A tryptophan in a loop, next to a phenylalanine on the adjoining strand, marks this site on a DNA mismatch repair protein from Microbacteriaceae (the sequence may be just one domain). All structures and binding effects described here were computed, not measured.

Target: MSRAGLALVRVHDDLWRVTRTDGEVLGYVERFEVVGGLRYRAKRYIARQGRFVAMGDFWGFESAVDCF

Starting 94-residue minibinder: NLEERVRDLRGVIAGRLTYLIITPIEKKTKAPQKILKSAEEYRKEGKKPDIGKLIKELDEDEELSEEDKEFLKKKLKEFDKLVEKLERELRRRQ

Structure prediction before any mutation:
Amino acid sequence: MSRAGLALVRVHDDLWRVTRTDGEVLGYVERFEVVGGLRYRAKRYIARQGRFVAMGDFWGFESAVDCF
Amino acid sequence: NLEERVRDLRGVIAGRLTYLIITPIEKKTKAPQKILKSAEEYRKEGKKPDIGKLIKELDEDEELSEEDKEFLKKKLKEFDKLVEKLERELRRRQ
């Protein structure tokens, strides 16, 4: 049940917005090219600090999503 | 590629530790900073966090509230279980 309640909206070719099903925006996953292929960066918004925190760079899209 | 998958799995655990446990703490005293460093070492080097030492650092941190100490200890214990489960599974696959 802990993974229920997330939605992904692809807002650009290489950018997904991660939201709760109630509409709250949790952060973003972005895709970028490196030597060796494509990687995915998960960034989570911290409202109290007014900034994004990079959760990590990942080879798998699902791994980046697992950070939310 | 197995190496990439291992790095991703450790990275998810480290990232969640950084965000869900430490980043919301308003005050960045000594113990939270050491927890962040330990999470980064796990991500980069696969060095398992020494949870007992980190809990001791929390107990000795005079600037954290008792509520924050208890919250962080609980979350550290939860993530210790995740790290141990992952690392045990990785050893089985060798």

The binder's first helix made most of the starting contacts. Its E4 lay against target W59, while its D8 packed with target F58, W59 and S63 and hydrogen-bonded to S63 and the backbone of W59 and G60. Further along, binder V12 met target F58, S63 and D66, and binder Y19 met target R44, I46 and M55. All edits below are to the binder.

## Round 1: E4, D8, R43

E4→V/D8→V/R43→V was predicted to impair binding severely. No reliable complex emerged, so the starting design stayed. Valine's side chain cannot replace D8's hydrogen bonds to the target loop, or the bond from R43, in helix 2, to the backbone of target M55.

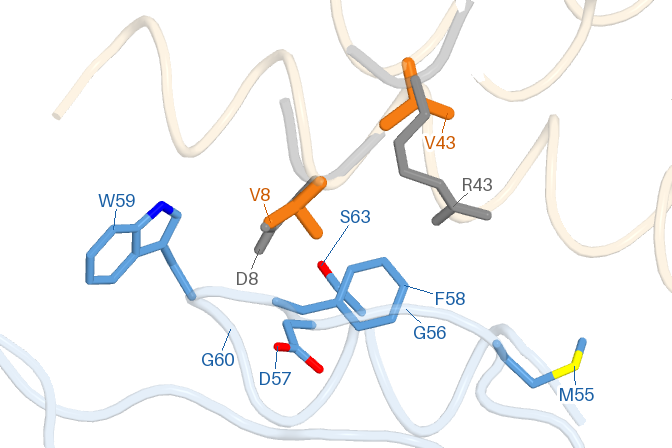
D8→V and R43→V near target M55, W59 and S63, with old side chains gray, new ones orange and target residues blue. Throughout, dashed lines are the polar contacts of just the one model drawn; some don't hold up in repeat predictions, and the text doesn't count them.

## Round 2: D8, Y19, R43

D8→S/Y19→I/R43→I also greatly impaired predicted binding, leaving the binder's placement uncertain. Serine is polar but lacks aspartate's charge and reach. Isoleucine offers neither the ring that Y19 laid against target I46 and M55 nor a hydroxyl to bond with target R44.

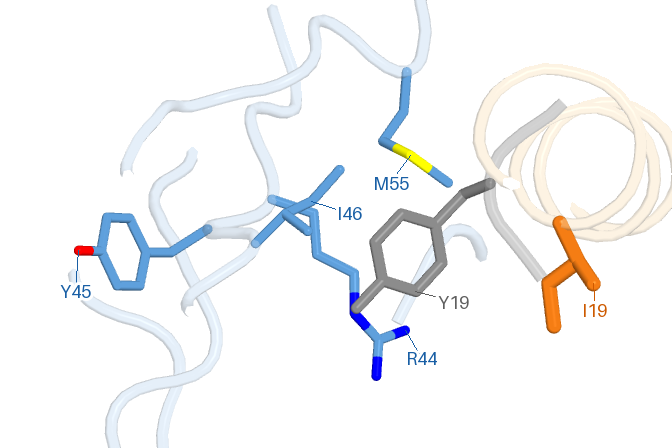
Y19→I, overlaid on the earlier pose, beside target R44, I46 and M55.

## Round 3: R16, Y19, L20

Modelled binding was badly impaired by R16→V/Y19→D/L20→T, and no dependable pose was found. Binder R16 had bonded to the backbone of target D66, whereas L20 had no steady contact. Losing that bond may have mattered, as may putting a carboxylate beside the target's hydrophobic I46 and M55.

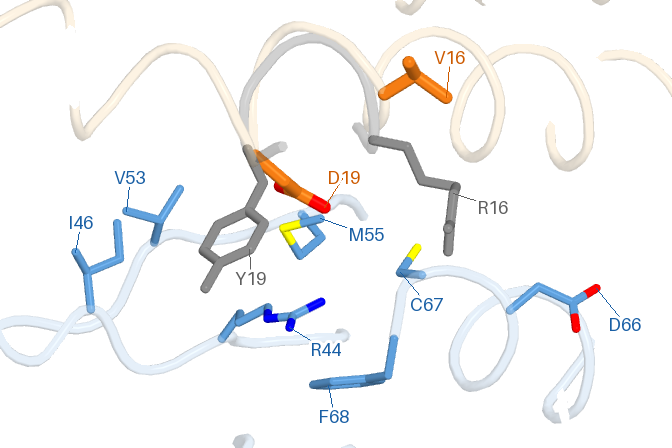
Y19→D and R16→V, overlaid near target R44, I46, M55 and D66.

## Round 4: D8, K28, R43

D8→I/K28→D/R43→L was predicted to impair binding heavily. Binder K28 had sat near target R51, so reversing its charge could have eased a repulsion. But the other edits removed hydrogen-bonding side chains, and without a trustworthy complex any local benefit was invisible.

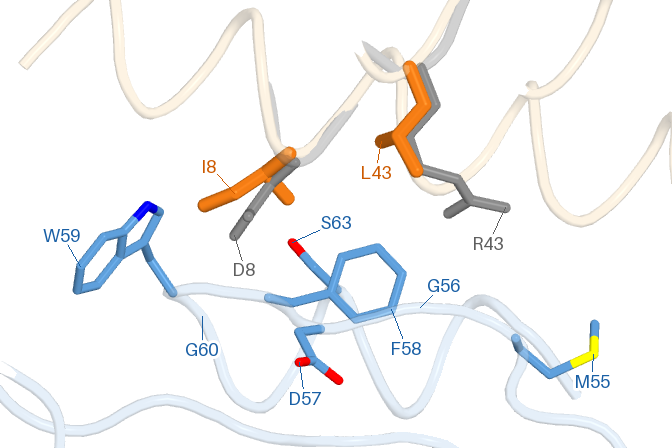
D8→I and R43→L, overlaid near target M55, F58, W59 and S63.

## Round 5: A14, G15, R16

With A14→I/G15→E/R16→F, computed binding was sharply impaired and the binder had no clear position. Its G15 had only grazed target M55, but glycine can let a helix approach closely, and glutamate may not have fitted. Phenylalanine also cannot supply R16's hydrogen bond.

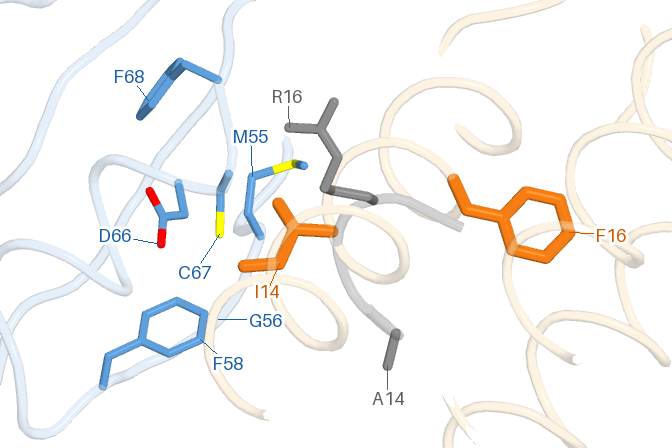
R16→F and A14→I, overlaid near target M55, F58 and D66.

## Round 6: G11, L20, P24

G11→M/L20→Y/P24→Q was predicted to impair binding, though less drastically. The new M11 packed against target F58, which glycine had only brushed, while Y20 and Q24 found no steady partner. The backbone bond from position 24 to target R48 disappeared, as did binder R43's bond to target M55. The extra packing apparently did not compensate.

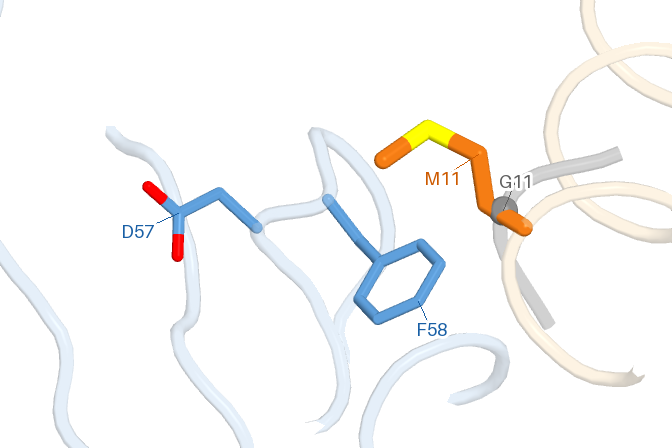
G11→M beside target D57 and F58.

## Round 7: E4, V12, G15

A large impairment of predicted binding followed E4→I/V12→W/G15→I. No convincing complex remained. Binder V12 had nestled against target F58, S63 and D66, so adding bulk both there and a turn away at position 15 plausibly held the helix off the surface.

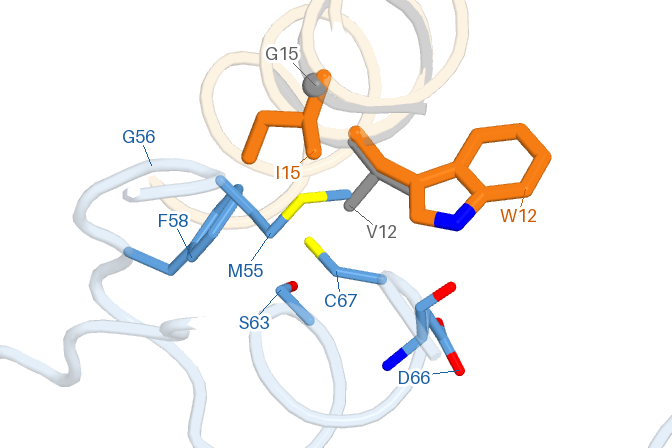
V12→W and G15→I, overlaid near target M55, F58, S63 and D66.

## Round 8: D8, Y19, E26

D8→Q/Y19→F/E26→G strongly impaired modelled binding and left the pose unresolved. Glutamine is longer than aspartate and neutral, phenylalanine lacks tyrosine's hydroxyl, and glycine could loosen the loop where E26 had skimmed target R48. Their separate costs could not be told apart.

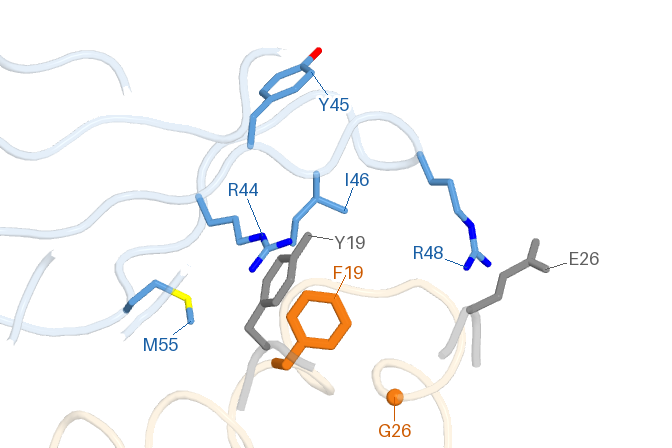
Y19→F and E26→G, overlaid near target R44, I46 and R48.

## Round 9: E4, V12, R43

E4→M/V12→R/R43→S was expected to impair binding greatly, and the starting design remained the best design so far. The binder could not be placed reliably. Arginine may have been awkward in valine's compact space, and serine was probably too short to reach the backbone of target M55.

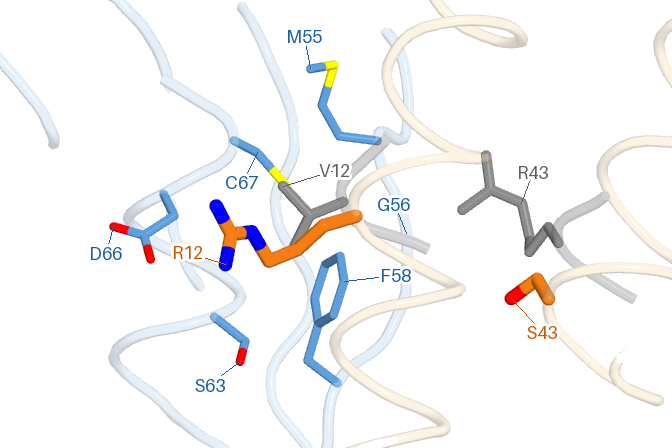
V12→R and R43→S near target M55, F58 and D66.

## Round 10: E4, P24, E45

E4→Q/P24→Y/E45→T was predicted to improve binding, and all three edits were carried forward. Q4 kept the packing against target W59, now without a charge. Neither Y24 nor T45 touched the target steadily, and position 24 lost its backbone bond to target R48.

Elsewhere, binder T18 gained packing with target M55. Binder Y19 reached target F68 and bonded to target R44 through its backbone instead of its side chain, while binder R43 lost its bond to target M55. Better seating of helix 1 might explain the gain, but no single edit can take the credit.

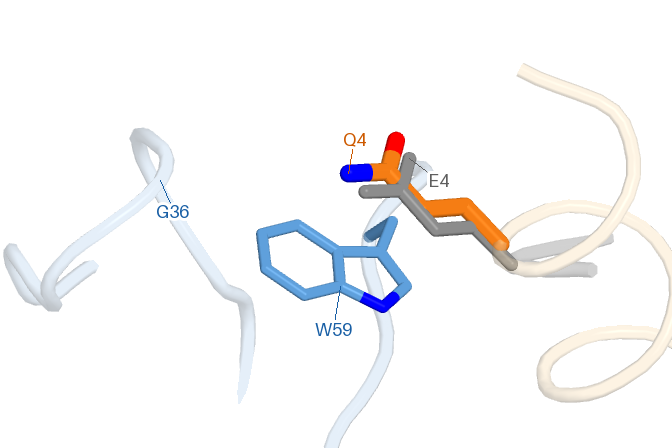
E4→Q beside target G36 and W59.

## Round 11: D8, G15, R43

Against the new best design so far, D8→E/G15→R/R43→L severely impaired predicted binding. No credible pose survived. Glutamate kept D8's charge, but its extra carbon may have misaligned the bonds to the target loop. Arginine also added bulk where G15 had lain close to target M55 and C67.

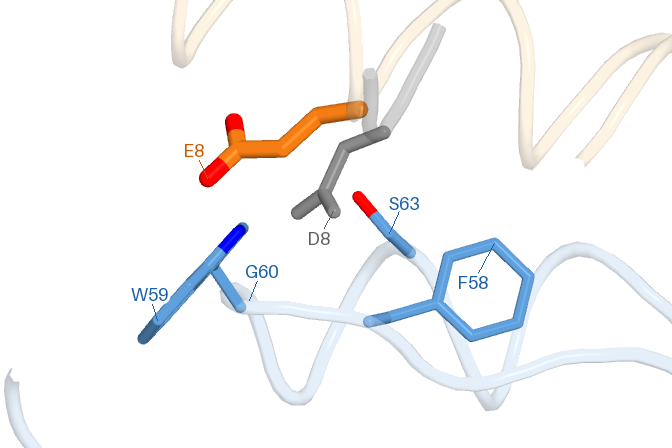
D8→E, overlaid beside target F58, W59, G60 and S63.

## Round 12: V12, R16, I22

V12→K/R16→Y/I22→Q impaired computed binding and was dropped. K12 kept valine's packing partners and formed a salt bridge with target D66, so a long side chain could fit there. However, Y16 lost arginine's bond to target D66 and its packing with C67.

Q22 kept contact with target V53 but exchanged packing against R44 and I46 for a backbone bond to R51. The binder shifted, bringing its T23 to target I46 and Q49 and giving up the contacts gained in round 10.

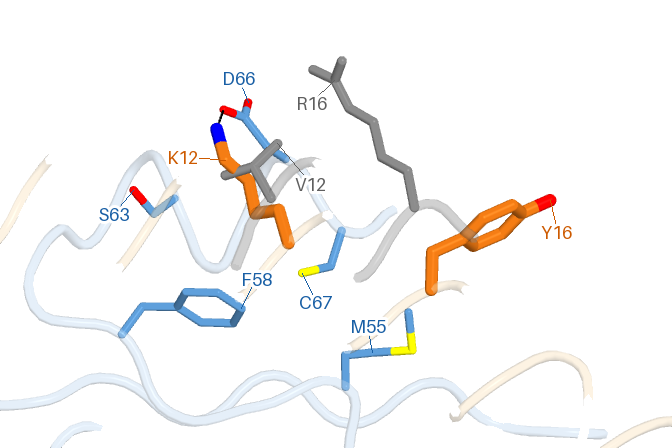
V12→K and R16→Y near target F58, D66 and C67.

## Round 13: N1, Q4, T18

N1→M/Q4→E/T18→V was predicted to impair binding and was not kept. The restored E4 still lay against target W59, and M1 made no steady contact. V18 lost threonine's packing with target M55 despite being more hydrophobic. The pose moved, gaining backbone bonds to target R48 and Q49 but losing packing with C67 and F68, perhaps a poor trade.

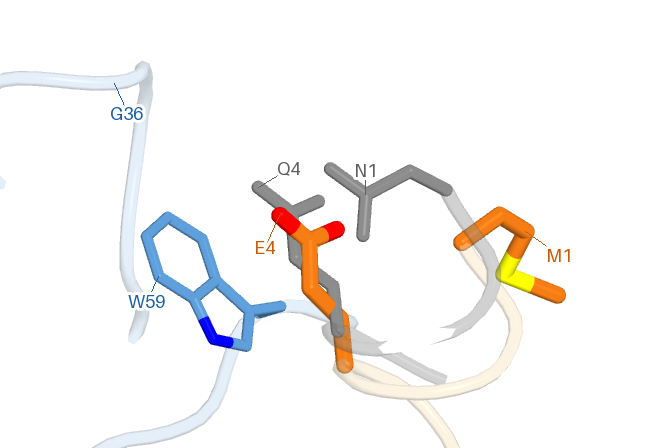
Q4→E and N1→M, with target G36 and W59.

## Round 14: I22, L58, D80

Predicted binding improved with I22→Q/L58→I/D80→E, which became the best design so far. Isoleucine had packed against target R44, I46 and V53. Glutamine kept V53, hydrogen-bonded to target R51 and bonded through its backbone to target Q49, suggesting that an amide suits this polar edge.

As the pose shifted, binder T23 engaged target I46 and R48, and binder R43 regained its bond to target M55, although binder R16, T18 and Y19 each lost a contact. I58 and E80 had no steady target partner. Q22 is the tempting explanation, but it was never tested alone and had not rescued round 12.

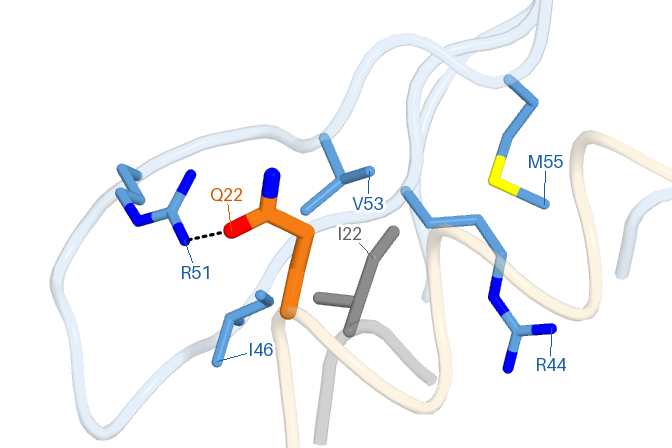
I22→Q among target R44, I46, R51 and V53.

## Round 15: A14, S38, L90

A14→Q/S38→A/L90→K improved modelled binding further, and these edits were retained. Q14 only brushed target M55, and A38 and K90 made no lasting target contact. Binder Y19 gained packing against target I46, but otherwise the contacts explain little.

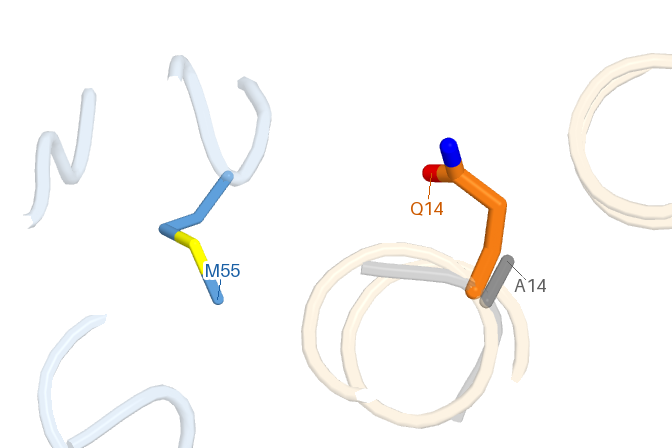
A14→Q beside target M55.

## Round 16: D8, V12, E26

D8→E/V12→P/E26→L was predicted to impair binding drastically, with no well-defined complex. Besides the lengthened side chain at position 8, proline probably distorted helix 1. Leucine could not keep the salt bridge that E26 by then made with target R48.

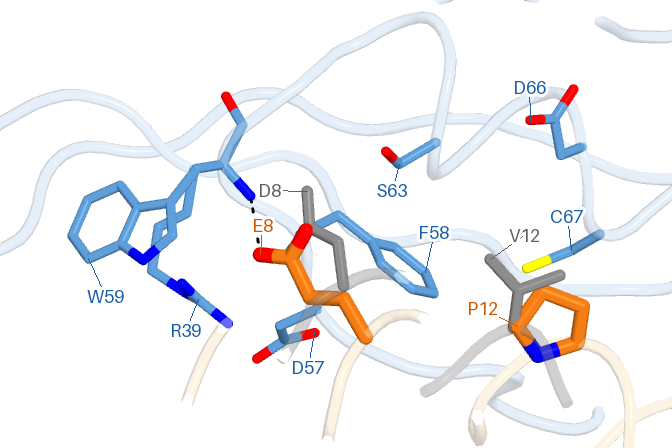
D8→E and V12→P near target F58, W59, S63 and D66.

## Round 17: V12, G15, E26

V12→A/G15→K/E26→L greatly impaired computed binding. The pose was uncertain even with binder D8 intact. Alanine offered less surface to target F58 and C67, lysine may have crowded target M55, and the charge partner for target R48 was again removed.

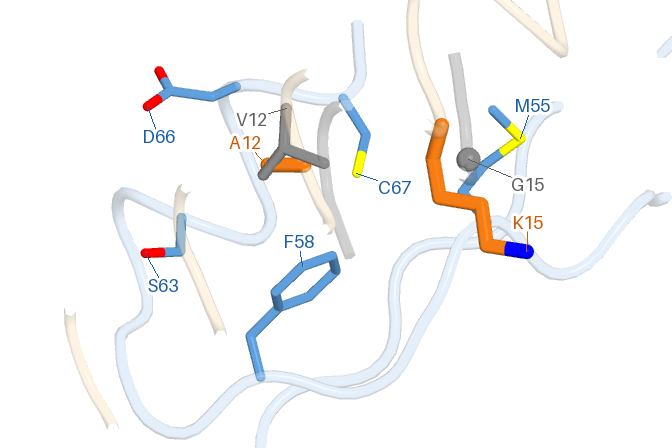
V12→A and G15→K near target M55, F58 and C67.

## Round 18: Q4, Y19, R43

For Q4→I/Y19→D/R43→T, the prediction was severely impaired binding, without a reliable pose. Aspartate was probably a poor substitute for a ring spanning target R44, I46, V53 and M55. Threonine likely lacked the reach for arginine's bonds to the backbone of target M55 and D57.

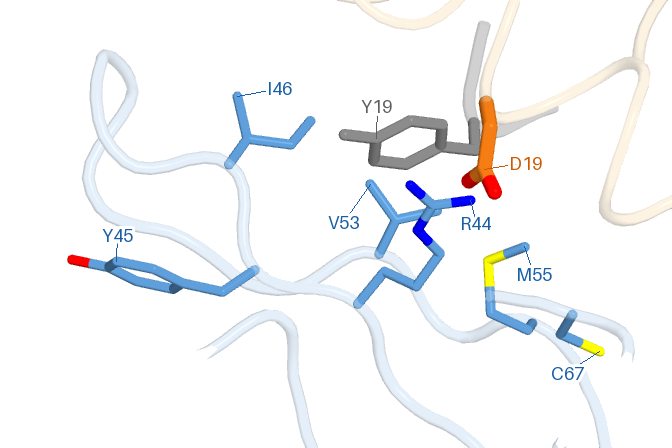
Y19→D, overlaid among target R44, I46, V53 and M55.

## The resulting design

The overall best came from round 15 and was predicted to bind far better than the start. It carried E4→Q/A14→Q/I22→Q/P24→Y/S38→A/E45→T/L58→I/D80→E/L90→K, and its modelled interface was confident.

Final sequence: NLEQRVRDLRGVIQGRLTYLIQTYIEKKTKAPQKILKAAEEYRKTGKKPDIGKLIKEIDEDEELSEEDKEFLKKKLKEFEKLVEKLEREKRRRQ

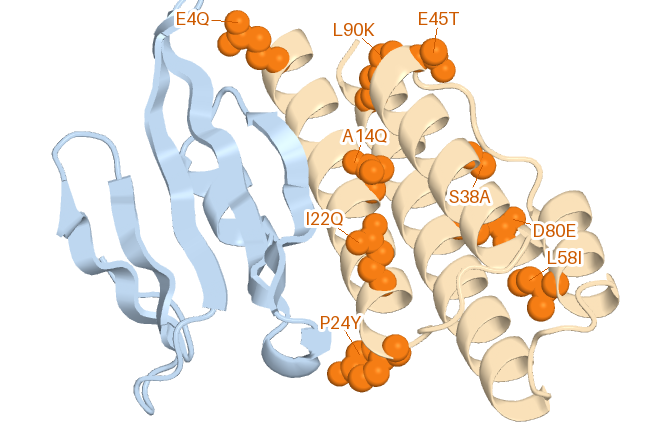
The final complex, with the target pale blue, the binder pale orange and side chains that differ from the start as orange spheres.

## What this target wants

The predictions favored a helix presenting aspartate at position 8 to the target's W59–G60 backbone and S63, valine at 12 against target F58, and tyrosine at 19 across target R44, I46, V53 and M55. They also favored keeping glycine at 15 and arginines at 16 and 43, which reached the target's backbone. Every variant that changed one of these fared worse, though always alongside other edits, so their individual importance is inferred.

Around that core, the favored design was polar: Q4 against target W59, R5 bonded to target S63, Q22 at target Q49 and R51, and E26 paired with target R48. The predictions argued against bulk at 15, proline within the contact helix, an acid at 19, and even conservative replacements at 8.